The surface that this binder covered on A-type ATP synthase subunit D was mostly helical. Aliphatic side chains and tyrosines lay among polar and charged residues, and a neighbouring strand and loop added a lysine, an isoleucine and a phenylalanine.

The target sequence was: MSQKVLPTKINLIQFRRQLRLITVIKRLLENKREVLLLYLRTYASEYEKIYNEVNEEMKKVYESYLQAVASEGISNIEEIALSQKPSLEVSSSIKVIFGVKVPTIKLDKSTIPPKPFSDVETSPYLSESYEEMTEALNKIIELVELESTIRSLVSELRKTQRLINSIDNYILPFYRGSIKFIKQILEDRQREEFSRLKIIRRILQRRRESGSG

The starting design, a minibinder of 75 residues, was: SLDFSKEEKKRMKKVFRKLKKYTRKLLKEGYSVYEIPKKLNKKGEEESKKEGLSKQAAEITLMLAAKNFKKELDQ

This is the structural model for those sequences.
Amino acid sequence: MSQKVLPTKINLIQFRRQLRLITVIKRLLENKREVLLLYLRTYASEYEKIYNEVNEEMKKVYESYLQAVASEGISNIEEIALSQKPSLEVSSSIKVIFGVKVPTIKLDKSTIPPKPFSDVETSPYLSESYEEMTEALNKIIELVELESTIRSLVSELRKTQRLINSIDNYILPFYRGSIKFIKQILEDRQREEFSRLKIIRRILQRRRESGSG
Amino acid sequence: SLDFSKEEKKRMKKVFRKLKKYTRKLLKEGYSVYEIPKKLNKKGEEESKKEGLSKQAAEITLMLAAKNFKKELDQ
Repeated sequence: MSQKVLPTKINLIQFRRQLRLITVIKRLLENKREVLLLYLRTYASEYEKIYNEVNEEMKKVYESYLQAVASEGISNIEEIALSQKPSLEVSSSIKVIFGVKVPTIKLDKSTIPPKPFSDVETSPYLSESYEEMTEALNKIIELVELESTIRSLVSELRKTQRLINSIDNYILPFYRGSIKFIKQILEDRQREEFSRLKIIRRILQRRRESGSG
Repeated sequence: SLDFSKEEKKRMKKVFRKLKKYTRKLLKEGYSVYEIPKKLNKKGEEESKKEGLSKQAAEITLMLAAKNFKKELDQ
């Protein structure tokens, strides 16, 4: 509404140029959408794979842990846990893939604490549970990274689709409508001028014939 | 098309051809569909820098390479 369309030849040429440009931009956005859908499907499939692996590993961890509790008693295990200081370090950084900012998440493996208990004085189930949890932890970090990547891809896909919709529903109709409007006005003006010249020519012809006659 | 010079379009084509070859190489070497986008993106950035492509030209070239990758998968 705030954009006025002046019916000039220059504006007609400019709007036609813009229409061609926006058509090319739309095609590029459609290509981007297709690539994003491919990557989203690929990463979702990998996420499902890792998710299932984590679930199976965590089942092993929980089974071993519960056996340790049955063998040692929860109080002993809690006492071991309370003697531990938090040491795990996870770093994150941002990598750009095809214009999408995606996180890279890494666990510093050197910060994984050594086993805080002796196999001689504790149940072997606790040692087994600890080892299984360490393996599961690596997969859990990978899963977090995949989830964050998928969220970024979905966000970019939604943004891309909104741009395509805006072009289809507002920008293209505006330029097409404006071009049609300018053409009609310019053609009407041309017809009016031609009609005016035709009338003037008839008047001049009448003057000649009367002057001769 | 977007207003790239004739010379820049040539450089874009050169980068695209290299990325096309690289995609086939990665597929032949057995890299997963998950791994290839990361590697292709990195290679595209490197090759575009070597050829001196503008940011916009590099992004379009990389998107075309990603589309080619999709076509290779669908075969």

All structures and binding outcomes described here were predicted by computer, and none was measured. Each round made one or more replacements in the current lead, the best design up to that point. The first lead was the starting design, which could not be placed on the target with confidence.

Round 1 modified the binder through N41M in helix 2 and A66I and F69I in helix 3, and its predicted affinity stayed equally poor. Methionine and isoleucine offered more nonpolar surface at positions 41 and 66, but no reliable binding mode emerged.

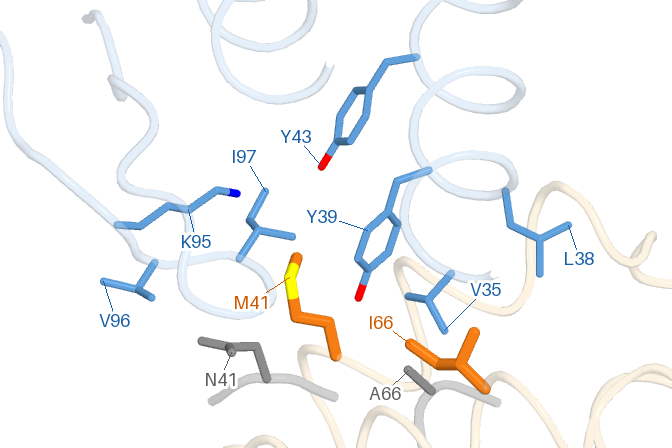
N41M and A66I are shown near target V35, L38, Y39 and I97, with old side chains gray, new ones orange and target residues blue. Here and below, any dashes link polar atoms that lie close in one sampled model; the text counts only contacts that most of the models share.

Round 2 evaluated R17K, V33P and A66H, one in each helix, and this binder was predicted to bind as poorly as the current lead. Proline tends to disturb helices, but with neither design convincingly docked, no effect could be traced to it.

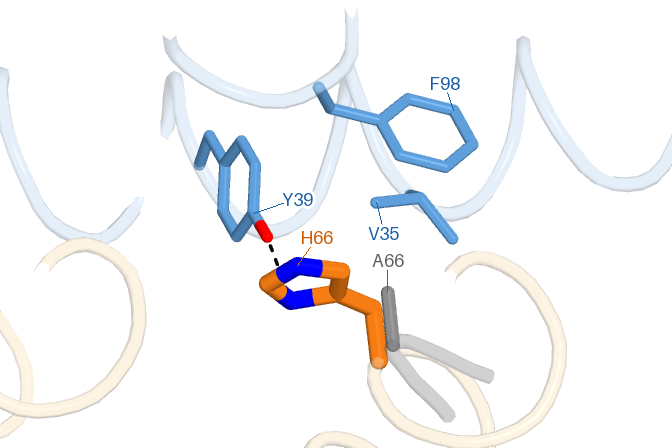
A66H is shown with target V35, Y39 and F98.

Modelled in round 3 was N41M alone, which appeared to leave the poor binding unchanged. Exchanging an amide for a flexible, nonpolar side chain was not enough to define an interface.

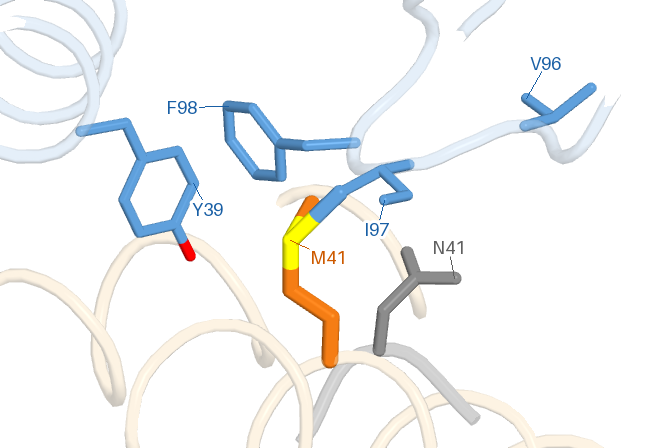
N41M is shown with target Y39, V96, I97 and F98.

After Y34N and K38F in helix 2 and A66Y in helix 3, the binder of round 4 was expected to hold the target as poorly as the current lead did. Redistributing aromatic rings left its placement uncertain, and the starting design remained the lead.

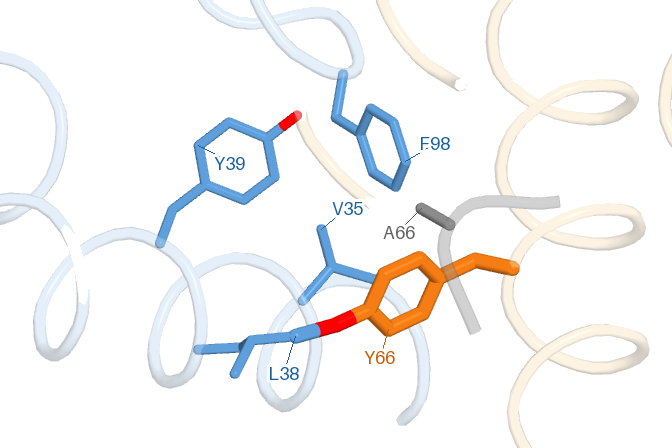
A66Y is shown with target V35, L38, Y39 and F98.

In round 5 the binder was altered through P37F in helix 2 and F69W in helix 3, and its predicted affinity rose. It now took up a definite position, with F37 resting against target L38, Y39 and T42, while W69 made no persistent contact. Removing proline may have steadied helix 2 while supplying a nonpolar partner for that patch, although neither replacement was tested alone. Both were carried forward.

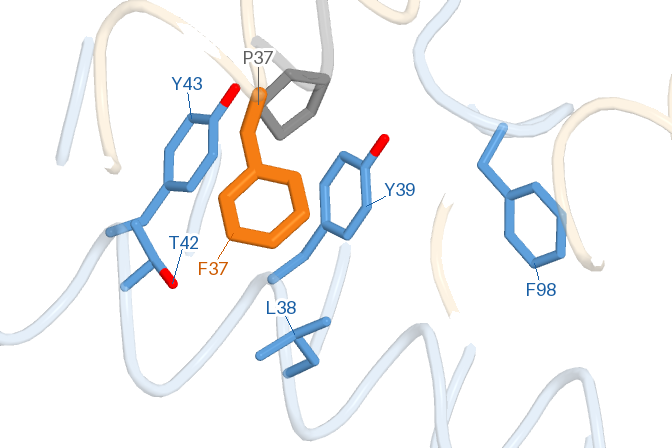
P37F is shown with target L38, Y39, T42, Y43 and F98.

Round 6 tested V33Q in helix 2 with M63S and K67N in helix 3, and predicted binding was slightly weaker than that of the current lead. Binder Q33 added a hydrogen bond to target T42. M63 had lain against target N31, K32 and F98, whereas serine only hydrogen-bonded to N31. N67 kept lysine's contacts with target N31 but lost its salt bridge to E34. The new polar bonds, and new packing of helix 2 on target F98, apparently fell just short of repaying the losses. The lead was unchanged.

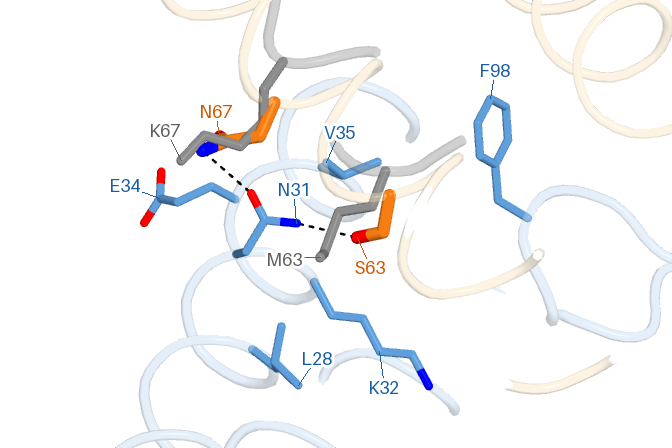
M63S and K67N are shown with target L28, N31, K32, E34 and F98.

Round 7 changed the binder through F37I alone, and its computed affinity rose sharply. Phenylalanine had touched target L38, Y39 and T42, and isoleucine touched Y39, T42 and Y43. A hydrogen bond from binder N41 to the backbone of target V96 was lost. So modest a shift in contacts hardly explained the gain, but a smaller aliphatic side chain may have fitted the target helix better than a rigid ring. I37 passed into the lead.

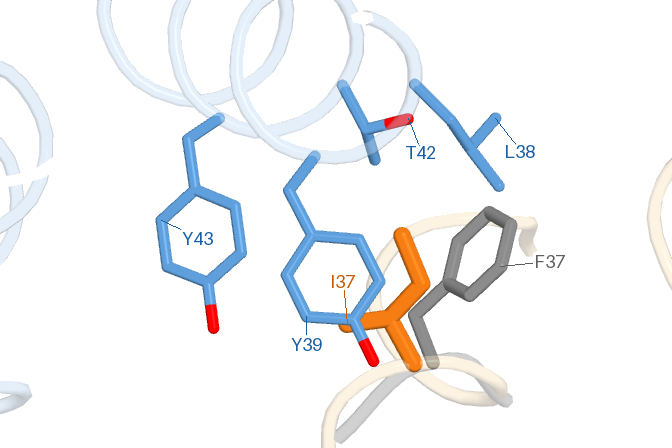
F37I is shown with target L38, Y39, T42 and Y43.

Round 8 evaluated K70V in helix 3, and this binder was predicted to bind far more weakly than the current lead. K70 had packed against target L38 while lying near the like charge of target R41. Valine removed that repulsion, yet the binder could no longer be placed reliably. Lysine's long hydrocarbon stem may have mattered, as may valine's lower preference for helices. K70 was retained.

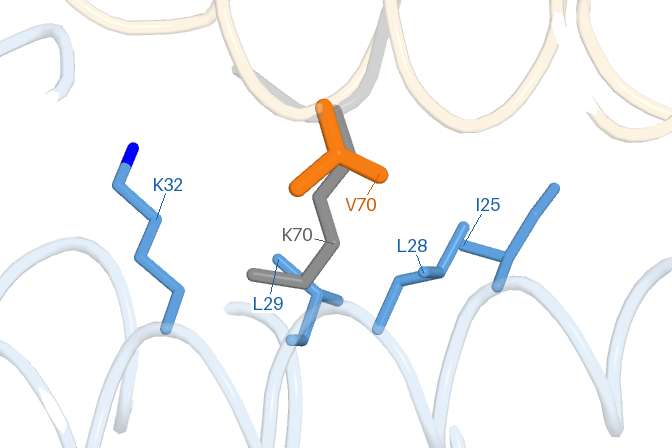
K70V is shown with target I25, L28, L29 and K32, with the old binder laid onto the new pose.

The replacement modelled in round 9 was S1M, which appeared to leave binding essentially unaffected. Neither residue, at the tip of the binder's opening loop, engaged the target steadily. Elsewhere, binder L2 lost contact with target I25, while K67 and K70 gained packing against target E34. The replacement was not kept.

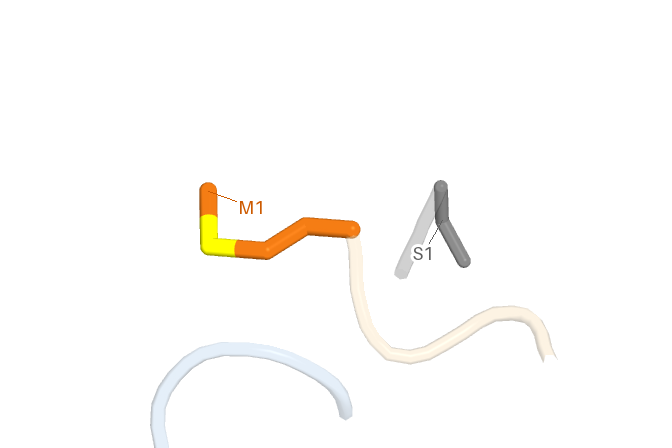
S1M is shown with the old binder laid onto the new pose and no target residue close enough to draw.

After K9R and K25R in helix 1 and N68Q in helix 3, the binder of round 10 was predicted to hold the target more tightly than the current lead did. None of these positions had a lasting contact before or after, and the only addition was packing of binder K70 against target E34. An indirect effect on helix stability was possible, but the contacts did not establish a cause. All three were carried forward.

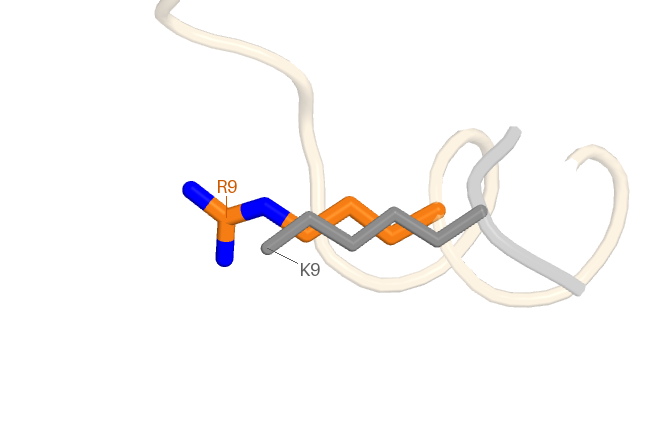
K9R is shown with no target residue close enough to draw.

Round 11 modified helix 3 through A66M and K67V, and predicted affinity fell. Alanine had touched target V35, and methionine reached Y39 as well. Valine stayed against target N31 but could not reproduce lysine's salt bridge with E34. The lost charge pair, a less stable helix or crowding at position 66 could each have been responsible, and both replacements were dropped.

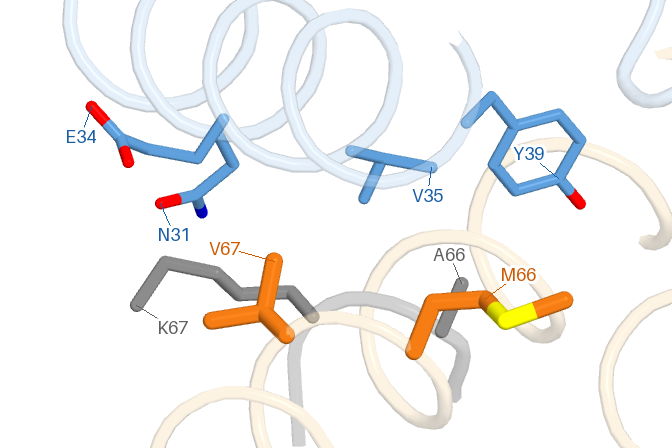
K67V and A66M are shown with target N31, E34, V35 and Y39.

Round 12 examined I37L with K67H, and this binder was computed to bind about as strongly as the current lead. Leucine kept contact with target Y39 and T42 and exchanged Y43 for L38. Histidine gave up the salt bridge, but it hydrogen-bonded to target N31 and E34 and packed against both, as well as V35. These interactions plausibly stood in for the charge pair. The lead stayed as it was.

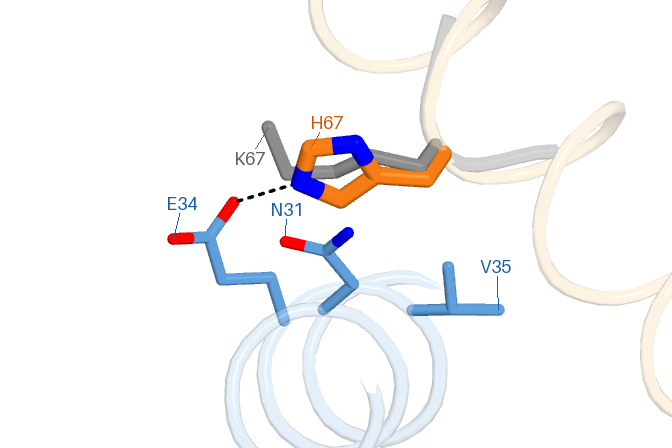
K67H is shown with target N31, E34 and V35.

Modelled together in round 13 were I37L, L40M and K67Q, which appeared to impair binding. Binder L37 covered the same target residues as isoleucine, plus L38, and position 40 in helix 2 only grazed target Y39 with either side chain. Q67 hydrogen-bonded to target N31 but made no salt bridge to E34, and binder K70 also lost its packing there. Disengagement from E34 may have outweighed the gains, which included a salt bridge from binder E59 to target K32, although a cost from L40M could not be excluded. None was kept.

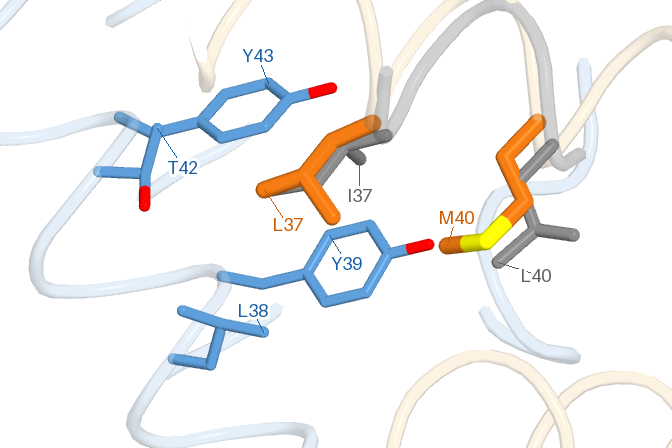
I37L and L40M are shown with target L38, Y39, T42 and Y43.

After V33T in helix 2, the binder of round 14 was expected to hold on about as tightly as the current lead. Threonine resembles valine in shape, and both rested against target T42, which suggested that this contact tolerated a hydroxyl group. Binder K67 gained a hydrogen bond to target N31 without evident benefit, and V33 stayed.

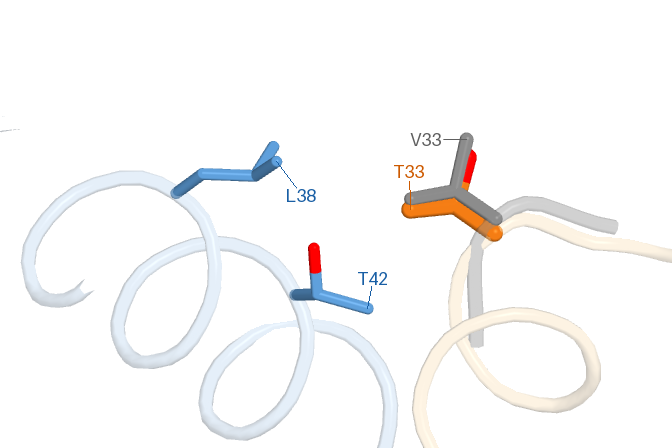
V33T is shown with target L38 and T42.

In round 15 the binder was modified through W69L in helix 3, and its predicted affinity rose. By this stage tryptophan lay against target L38, which leucine only brushed. However, binder A66 now reached target Y39, and K67 hydrogen-bonded to target N31. Removing the bulky ring may have let helix 3 settle more favorably, trading one direct contact for a better fit of its neighbours. L69 joined the lead.

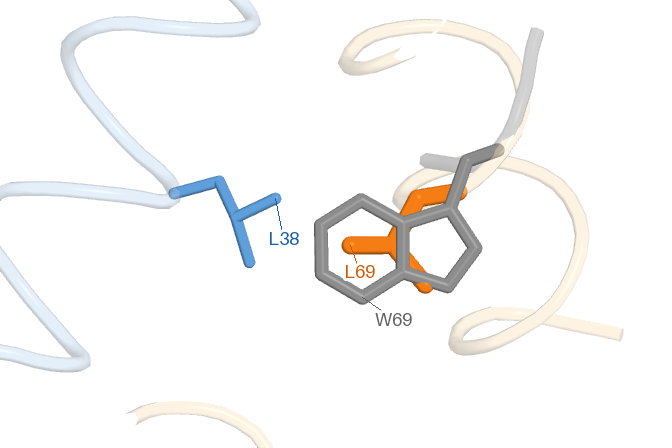
W69L is shown with target L38.

Round 16 evaluated I37L by itself, and predicted binding was about as strong as that of the current lead. In this setting both isomers packed against target L38, Y39 and T42, so the patch seemed to accept either branching pattern. Elsewhere, gains such as a hydrogen bond from binder N41 to the backbone of target F98 came with losses such as the salt bridge from binder E45 to target K95. I37 was retained.

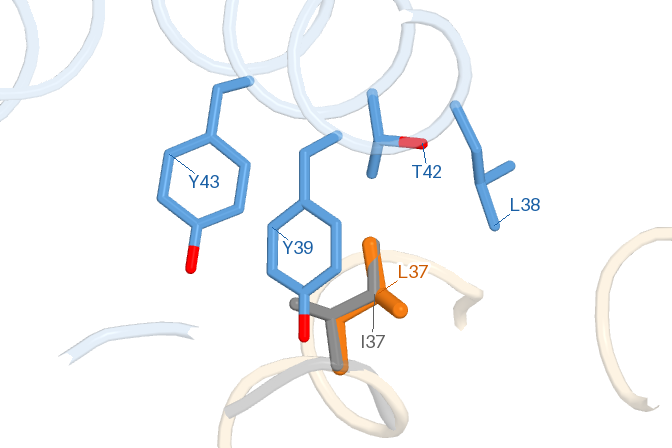
I37L is shown with target L38, Y39, T42 and Y43.

Round 17 modelled T23S in helix 1 with I37K in helix 2, and the pair appeared to impair binding severely. The binder no longer had a dependable position on the target. T23 had made no steady contact, whereas I37 had sat against target L38, Y39 and T42. A charge in that largely nonpolar patch was therefore the likelier cause, although it was not isolated. Both replacements were discarded.

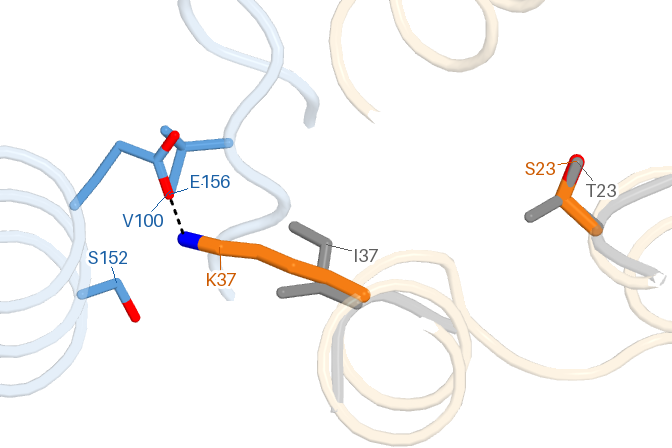
I37K and T23S are shown with target V100, S152 and E156, with the old binder laid onto the new pose.

After N41T in helix 2, the binder of round 18 was predicted to grip the target about as tightly as the current lead did. Asparagine had hydrogen-bonded to target Y39 and packed against Y39 and I97, and threonine kept only the I97 contact. A restored salt bridge from binder K67 to target E34, and packing of binder E45 against target K95, may have compensated. The replacement was not adopted.

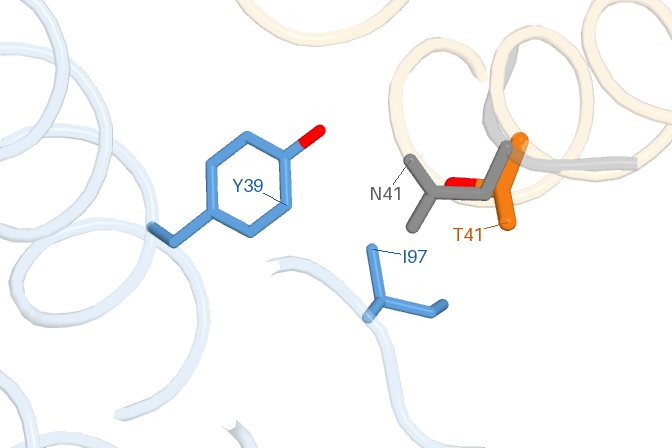
N41T is shown with target Y39 and I97.

The best design overall was the lead from round 15. It differed from the start by K9R, K25R, P37I, N68Q and F69L, and it was predicted to bind far better, through a confidently modelled interface.

Its sequence was: SLDFSKEERKRMKKVFRKLKKYTRRLLKEGYSVYEIIKKLNKKGEEESKKEGLSKQAAEITLMLAAKQLKKELDQ

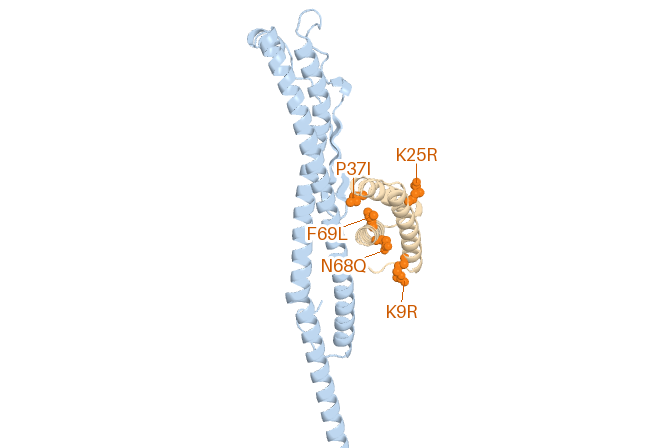
The whole final complex is shown with the target pale blue, the binder pale orange and the side chains that differ from the start as orange spheres.

The predictions favored a binder that presented helices 2 and 3 to this target. On helix 2, the clearest preference was for isoleucine or leucine at position 37, against target L38, Y39 and T42. Position 33 accepted valine or threonine beside target T42, and position 41 accepted asparagine or threonine beside I97. Binder Y34 covered target T42, Y43, E46 and L146, and E45 paired with target K95, though neither was varied in a docked design.

On helix 3, the favored design laid the long, nonpolar M63 across target L28, N31, K32 and F98, and the small A66 against V35 and Y39. Binder E59 and L62 also met target F98, while I60 and the loop residue L2 met target L28. Lysine or histidine suited position 67, near target N31 and E34, although the final design managed without a salt bridge there. Leucine was preferred to tryptophan at position 69, and lysine strongly preferred to valine at position 70, against target E34 and L38.

The predictions thus argued against phenylalanine at 37, tryptophan at 69 and valine at 70. With less certainty, because other replacements accompanied them, they also disfavored proline or lysine at 37, serine at 63, methionine at 66, and valine, asparagine or glutamine at 67. On this surface, side chains of suitable size and shape appeared to count for more than added bulk or added contacts.